# Fitting a nanobody to a ribonuclease P protein

A tyrosine on a helix, with lysine, leucine and arginine farther along the same helix, marks the site considered here. The target is the protein component of ribonuclease P from Rickettsia peacockii, and the binder is a nanobody.

Target sequence: MSITSLKNQKEFELINKLGKKLHERYFILVIATKLPKIFLESKYNTFLGIKVSRKLSKKAVVRNKIKRRIRHLIRIIVSDSSFKAIKFAMIIIPRKGFEEINFSHLNYELSKVILRNM

Starting nanobody: EVQLVESGGRLVRTGGSLRLSCAASGFTVSTYDMGWFRQAPGKEREVVAAILPYKGYKWHADSVKGRFTISRDNAKNTVYLQMNSLKPEDTAVYYCAAAREGVTGYEDPEYWGQGTQVTVSS

Every structure and every change in binding below is a computational prediction, with no measurement behind it. Residues are numbered sequentially along each chain, not by an antibody scheme.

In the starting model, binder V47, A50, W59 and Y106 surround target Y108. In the binder's CDR2 loop, L52 and Y57 lie against target L115. Salt bridges join binder D33 to target R116, binder K65 to target D80, and binder E107 and D108 to target R25. All replacements are in the binder, and each variant is built from, and compared with, the best design so far.

## CDR3 and the target helix

Q: What does the charge reversal E107R in CDR3 do?

A: Predicted affinity decreases, and the variant is dropped. The glutamate forms a salt bridge with target R25 and a hydrogen bond with target Y26. With arginine, the binder cannot be placed reliably. Losing that pairing may matter in these surroundings, though the uncertain model cannot establish it.

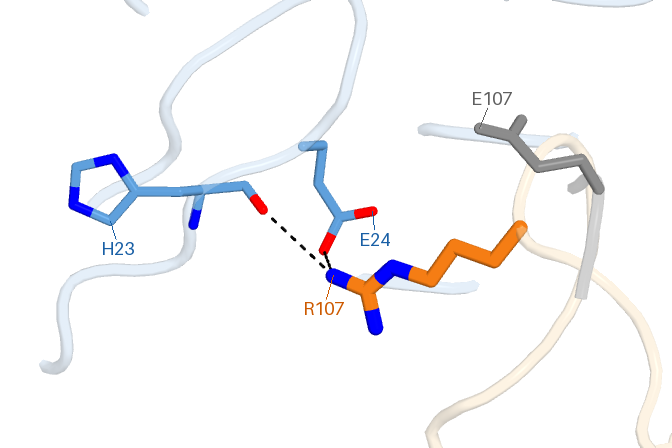
E107R near target H23 and E24, with the old binder laid onto the new pose, the old side chain gray, the new one orange and target residues blue. Only one of the repeated predictions is pictured each time, with dashes for its possible hydrogen bonds; the description keeps to bonds found in a majority of the models.

Q: How does V103T, also in CDR3, compare?

A: Predicted binding is about the same, so the start stays. Valine has no steady target contact, and the similarly sized threonine only grazes target K112. Elsewhere, binder E107 gains packing against target Y26, while binder L52 and E101 lose theirs against target R116.

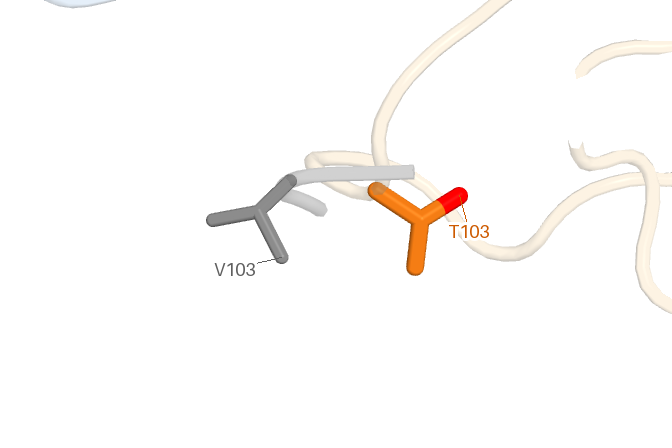
V103T, with the old binder laid onto the new pose and no target residue near enough to draw.

Q: What happens when Y54I in CDR2 joins G102D, Y106W and E107R in CDR3?

A: The variant scores far below the start and is discarded. Binder Y54 and G102 have no steady contacts to lose, whereas Y106 lies against target H105, Y108 and E109, and binder E107 pairs with target R25. The new pose is too uncertain to assign blame.

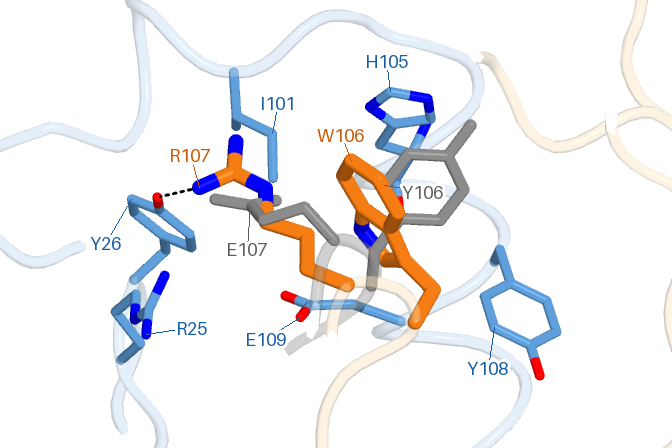
Y106W and E107R with target R25, Y26, H105, Y108 and E109.

Q: How do V103T, G105S and Y106W fare together?

A: Predicted affinity holds level, and none is kept. Tryptophan preserves the tyrosine's packing and extends it to target I101, but the side-chain hydrogen bond to target H105 goes. Binder T103 and S105 hardly engage, and Y57 leaves target L115. Gains and losses may cancel.

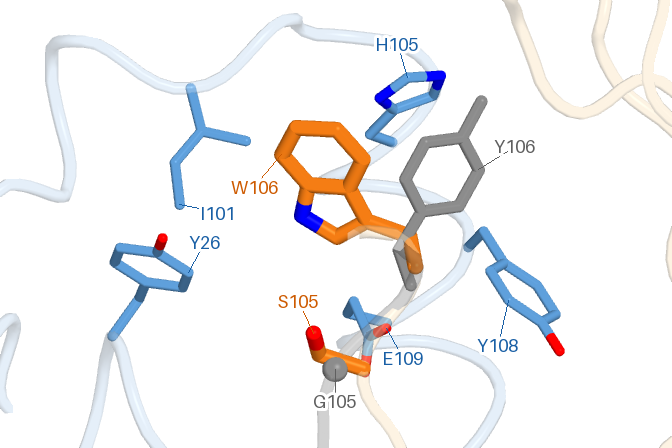
Y106W and G105S with target Y26, I101, H105, Y108 and E109.

Q: And G102D with V103T and Y106W?

A: The modelled interaction gets weaker, so the start remains. No dependable pose emerges to show what becomes of the contacts made by binder Y106, and the contacts therefore offer no explanation.

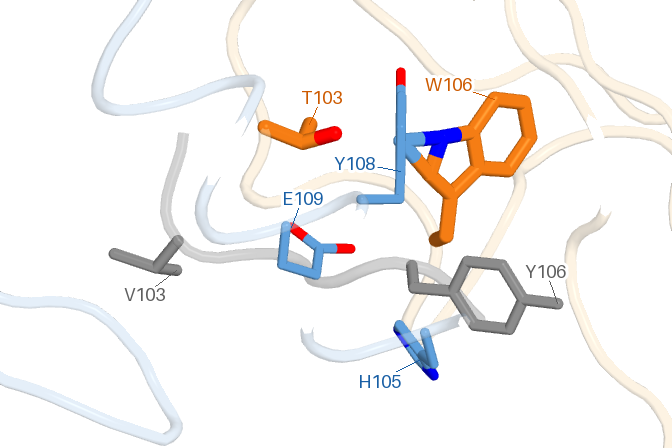
Y106W and V103T with target H105, Y108 and E109.

Q: What if K58R in CDR2 accompanies V103T, G105S and Y106W?

A: This set is expected to hurt and is left behind. Binder K58 brushes target S82 and L115, while arginine brushes only S82. Binder W106 hydrogen-bonds to target Y108 but lacks the tyrosine's packing on H105 and E109, and binder L52 leaves target L115 and R116. The other three replacements are neutral as a group, which points to K58R in this combination, perhaps through a shift in the binder's seating.

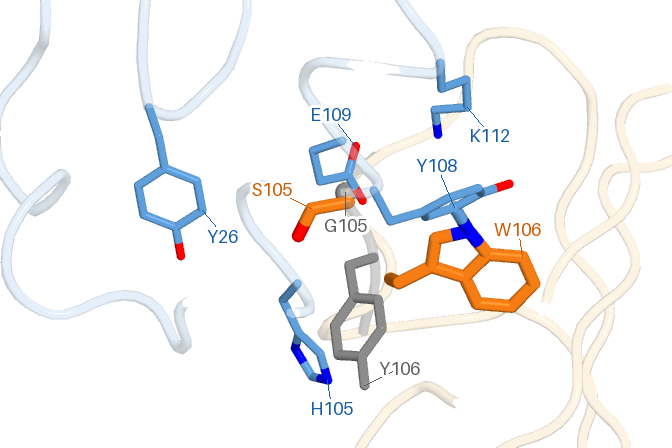
Y106W and G105S with target Y26, H105, Y108, E109 and K112.

## The patch around target L115 and R116

Q: What follows from L52E and Y57I in CDR2, with E101W in CDR3?

A: Predicted binding is much weaker, and the variant is rejected. The original residues together cover target K112, L115 and R116, and the new complex has no trustworthy arrangement. Adding a charge and removing an aromatic ring beside a leucine could spoil nonpolar packing, but no replacement is tested alone.

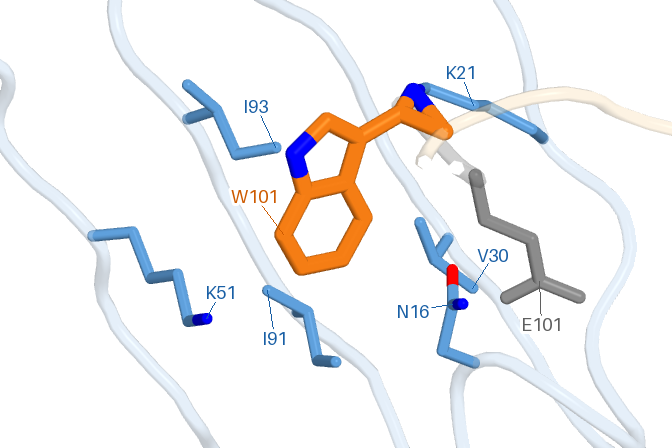
E101W with target N16, K21, V30, K51, I91 and I93, the old binder laid onto the new pose.

## Between target R25 and Y108

Q: How does the combination G105S, Y106W and E107R do?

A: It scores level with the start, which stays. Binder R107 gives up the salt bridge to target R25 but still hydrogen-bonds to target Y26. Binder S105 gains a hydrogen bond to target E109, and binder W106 gains one to target Y108. Since E107R alone is predicted to hurt the start, these neighbours appear to compensate.

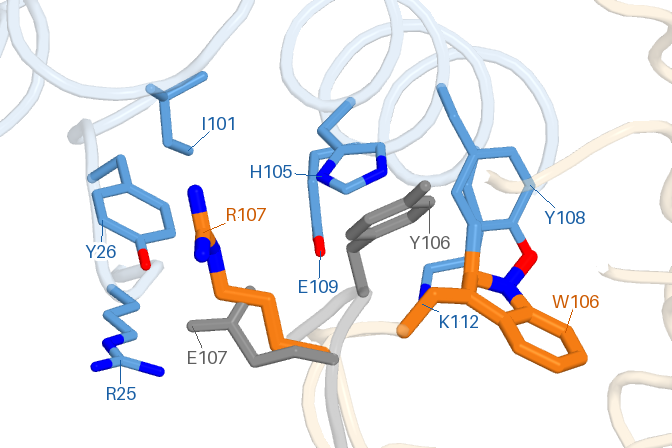
Y106W and E107R with target R25, Y26, Y108, E109 and K112.

Q: What is the effect of T104R in CDR3?

A: Predicted affinity is essentially unchanged, and the replacement is not kept. Threonine skims target R25, while arginine brings a like charge close to it. New contacts, including binder P53 with target R116 and binder E107 with target H105, may offset any repulsion.

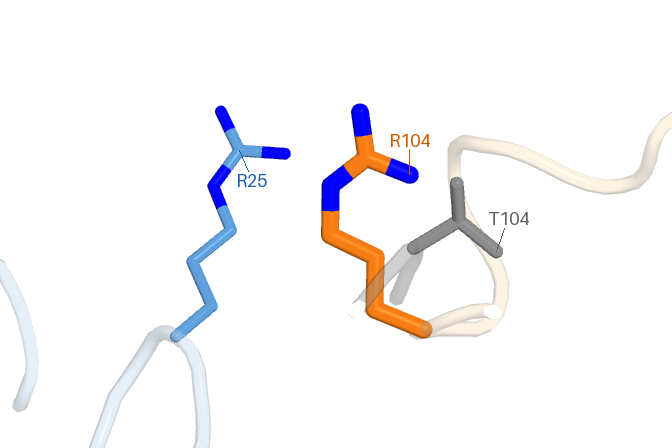
T104R with target R25.

Q: And G105N, one position along?

A: The modelled interaction is about as strong as before, so glycine stays. Both residues make only glancing contact near target E109. The salt bridge from binder E107 to target R25 disappears at no clear cost, suggesting that it is not essential.

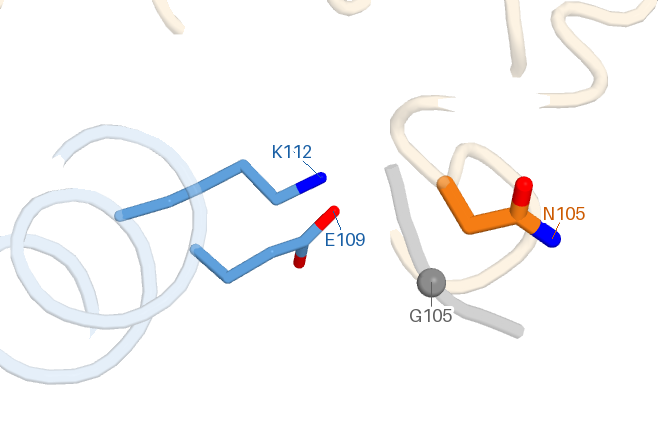
G105N with target E109 and K112.

Q: What comes of Y54I in CDR2, with Y106W and P109F in CDR3?

A: Predicted affinity increases, making this the best design so far. Two previously unengaged positions now pack, binder I54 against target L115 and binder F109 against target Y108. Binder W106 stays on target H105 and Y108. Covering more nonpolar surface plausibly outweighs the losses, which include the salt bridge from binder K65 to target D80, although the credit belongs to the set.

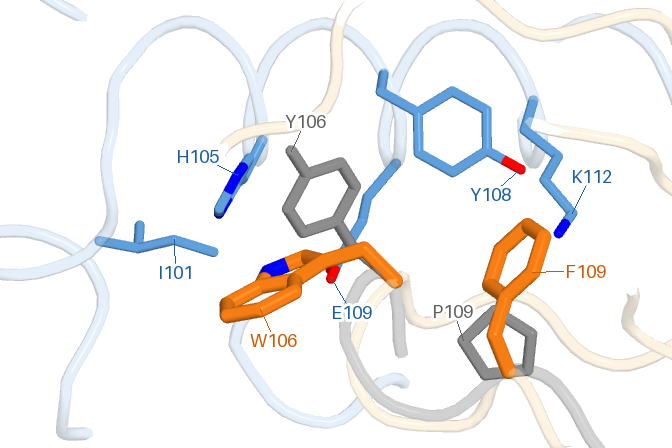
Y106W and P109F with target I101, H105, Y108, E109 and K112.

Q: What does E107R do on this background?

A: Predicted binding is stronger, and R107 is carried forward. The contacts do not explain why: glutamate's salt bridge to target R25 and hydrogen bond to target Y26 give way to a positive charge near R25. The same replacement scores below the start when made there, so its effect depends on the surrounding sequence.

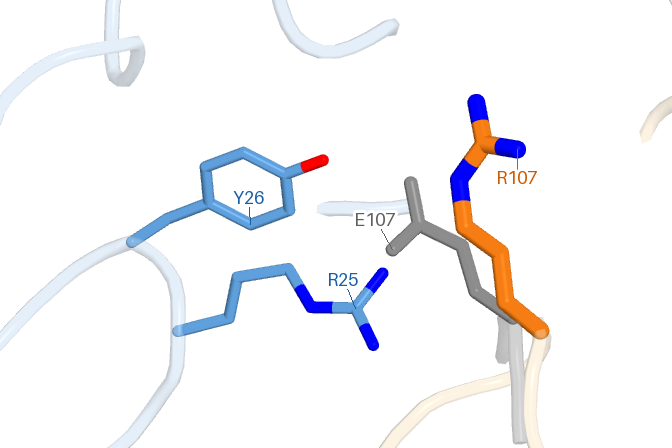
E107R with target R25 and Y26.

Q: How do G102D, G105S and the reversal R107E compare?

A: The variant scores alongside the best design so far and is not adopted. Glutamate recovers its bonds to target R25 and Y26, serine hydrogen-bonds to target E109, and aspartate only grazes target R116. Binder D33 loses its salt bridge to target R116, and binder V47 leaves target Y108, possibly cancelling the gains.

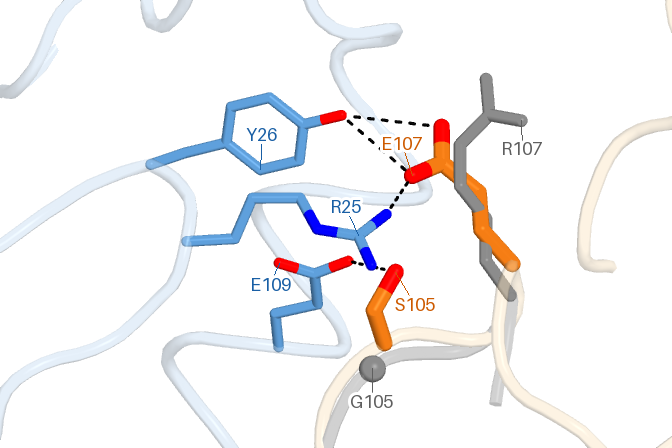
R107E and G105S with target R25, Y26 and E109.

Q: What happens with W106N?

A: Predicted affinity decreases, so tryptophan stays. Its ring packs against and hydrogen-bonds to target H105, whereas asparagine turns to target E24 and E109. The backbone hydrogen bond between binder V47 and target H105 also goes. A large aromatic seems to suit this spot better than a small polar group, even one that finds partners.

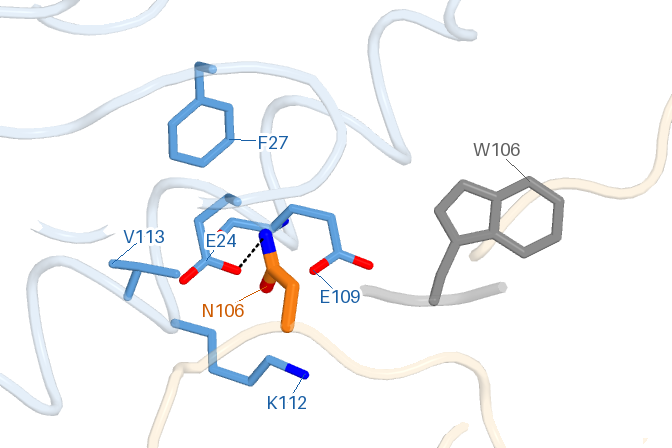
W106N with target E24, F27, E109, K112 and V113, the old binder laid onto the new pose.

## CDR2 and CDR3 along the helix

Q: What results from P53V in CDR2, with G102D, V103T and G105S in CDR3?

A: The modelled interaction gets stronger, and all four enter the best design so far. Binder T103 keeps a backbone hydrogen bond to target K112 and adds one through its side chain, while binder S105 bonds to target E109. Binder V53 has no steady contact, D102 hardly reaches target R116, and binder D33 loses its salt bridge there. Small hydroxyls meeting charged partners are a plausible cause, but none is isolated here.

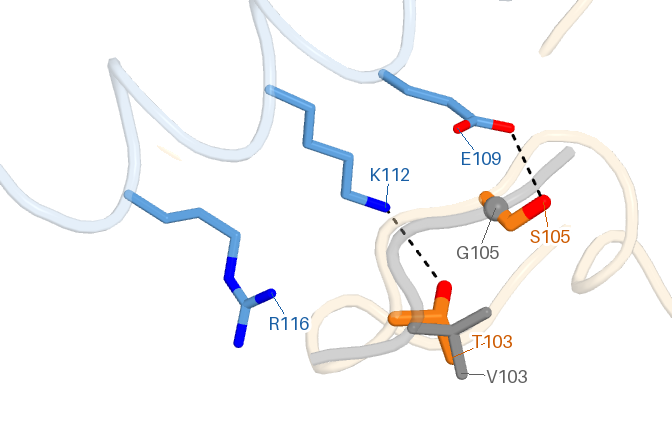
V103T and G105S with target E109, K112 and R116.

Q: What about I54K, T103A and R107E?

A: Predicted affinity decreases sharply, and the variant is dropped. Lysine hydrogen-bonds to the backbone of target R116 and M118 but gives up isoleucine's packing on target L115. Alanine lacks the hydroxyl that bonds to target K112. These losses may outweigh glutamate's restored salt bridge to target R25.

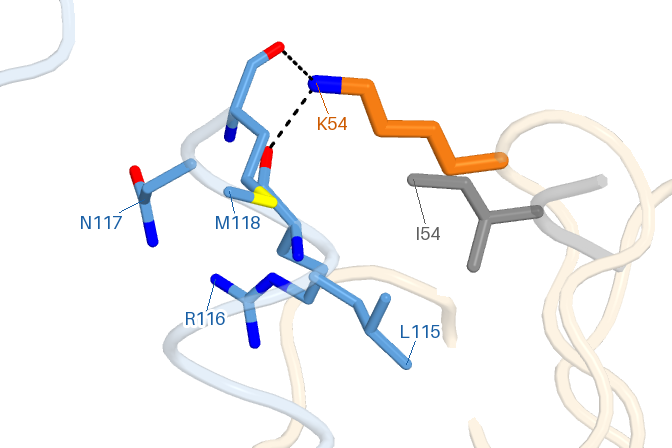
I54K with target L115, R116, N117 and M118.

Q: How does A50K in CDR2 fare with W106S and R107K?

A: The variant scores far below the best design so far and is set aside. Binder A50 and W106 both rest against target Y108 beforehand, and the new pose is unreliable. Lysine may crowd that tyrosine while serine leaves it uncovered, but this is conjecture.

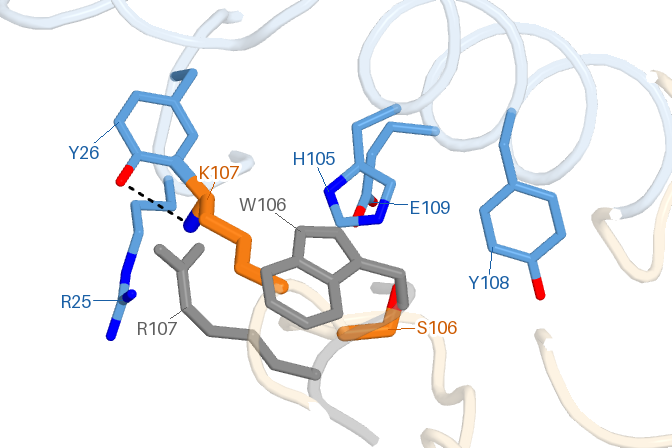
W106S and R107K with target R25, Y26, H105, Y108 and E109.

Q: What do W59L in CDR2 and D102Y, T104W and R107F in CDR3 do?

A: Predicted binding is weaker, and none is kept. Leucine still packs against target N107 and Y108 but loses tryptophan's hydrogen bond to N107 and its contact with target S104. Binder W104 trades target E24 for R116, binder F107 meets target H105, and binder Y102 hardly engages. Binder A50 also leaves target Y108, so the added rings may fail to repay a looser central fit.

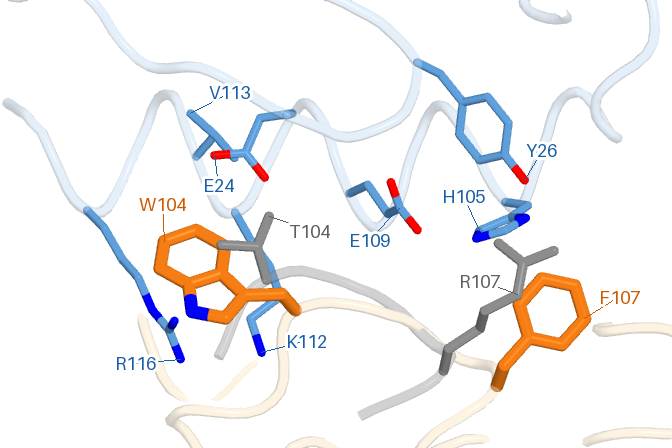
T104W and R107F with target E24, Y26, H105, V113 and R116.

## The whole interface

The best design overall carries P53V, Y54I, G102D, V103T, G105S, Y106W, E107R and P109F. Its predicted binding is far stronger than the start's, and its interface is modelled with confidence.

Final nanobody: EVQLVESGGRLVRTGGSLRLSCAASGFTVSTYDMGWFRQAPGKEREVVAAILVIKGYKWHADSVKGRFTISRDNAKNTVYLQMNSLKPEDTAVYYCAAAREDTTSWRDFEYWGQGTQVTVSS

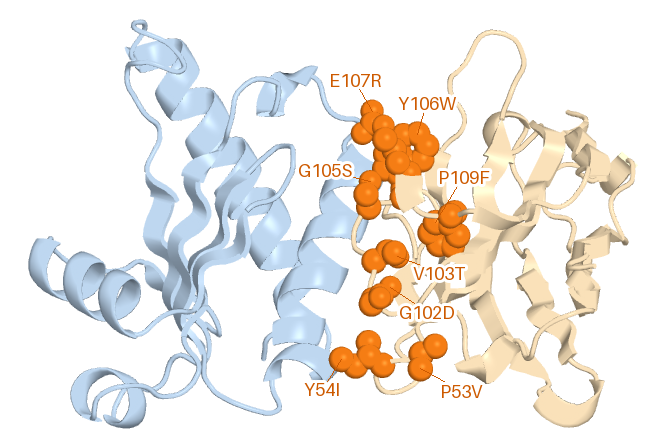
The final complex, with the target pale blue, the binder pale orange and side chains that differ from the start as orange spheres.

The predictions favor a nonpolar, largely aromatic surround for target Y108 and nearby H105: binder V47, a small A50, and rings at 59, 106 and 109. They also favor hydrophobic cover for target L115, supplied by binder I54 and Y57, with binder L52 against target K112. Small hydroxyl side chains at binder 103 and 105 suit target K112 and E109 in the final combination, though they bring no predicted gain in the earlier ones.

The predictions disfavor a small polar residue at binder 106. Variants with a charge at binder 50, 52 or 54 all score far below their parents, although each carries other replacements too. Near target R25, charge matching is a poor guide: the model prefers glutamate at binder 107 in the starting design and arginine once I54, W106 and F109 are present. What it favors most consistently is well-packed cover along the target helix, with nearby charges judged in that context.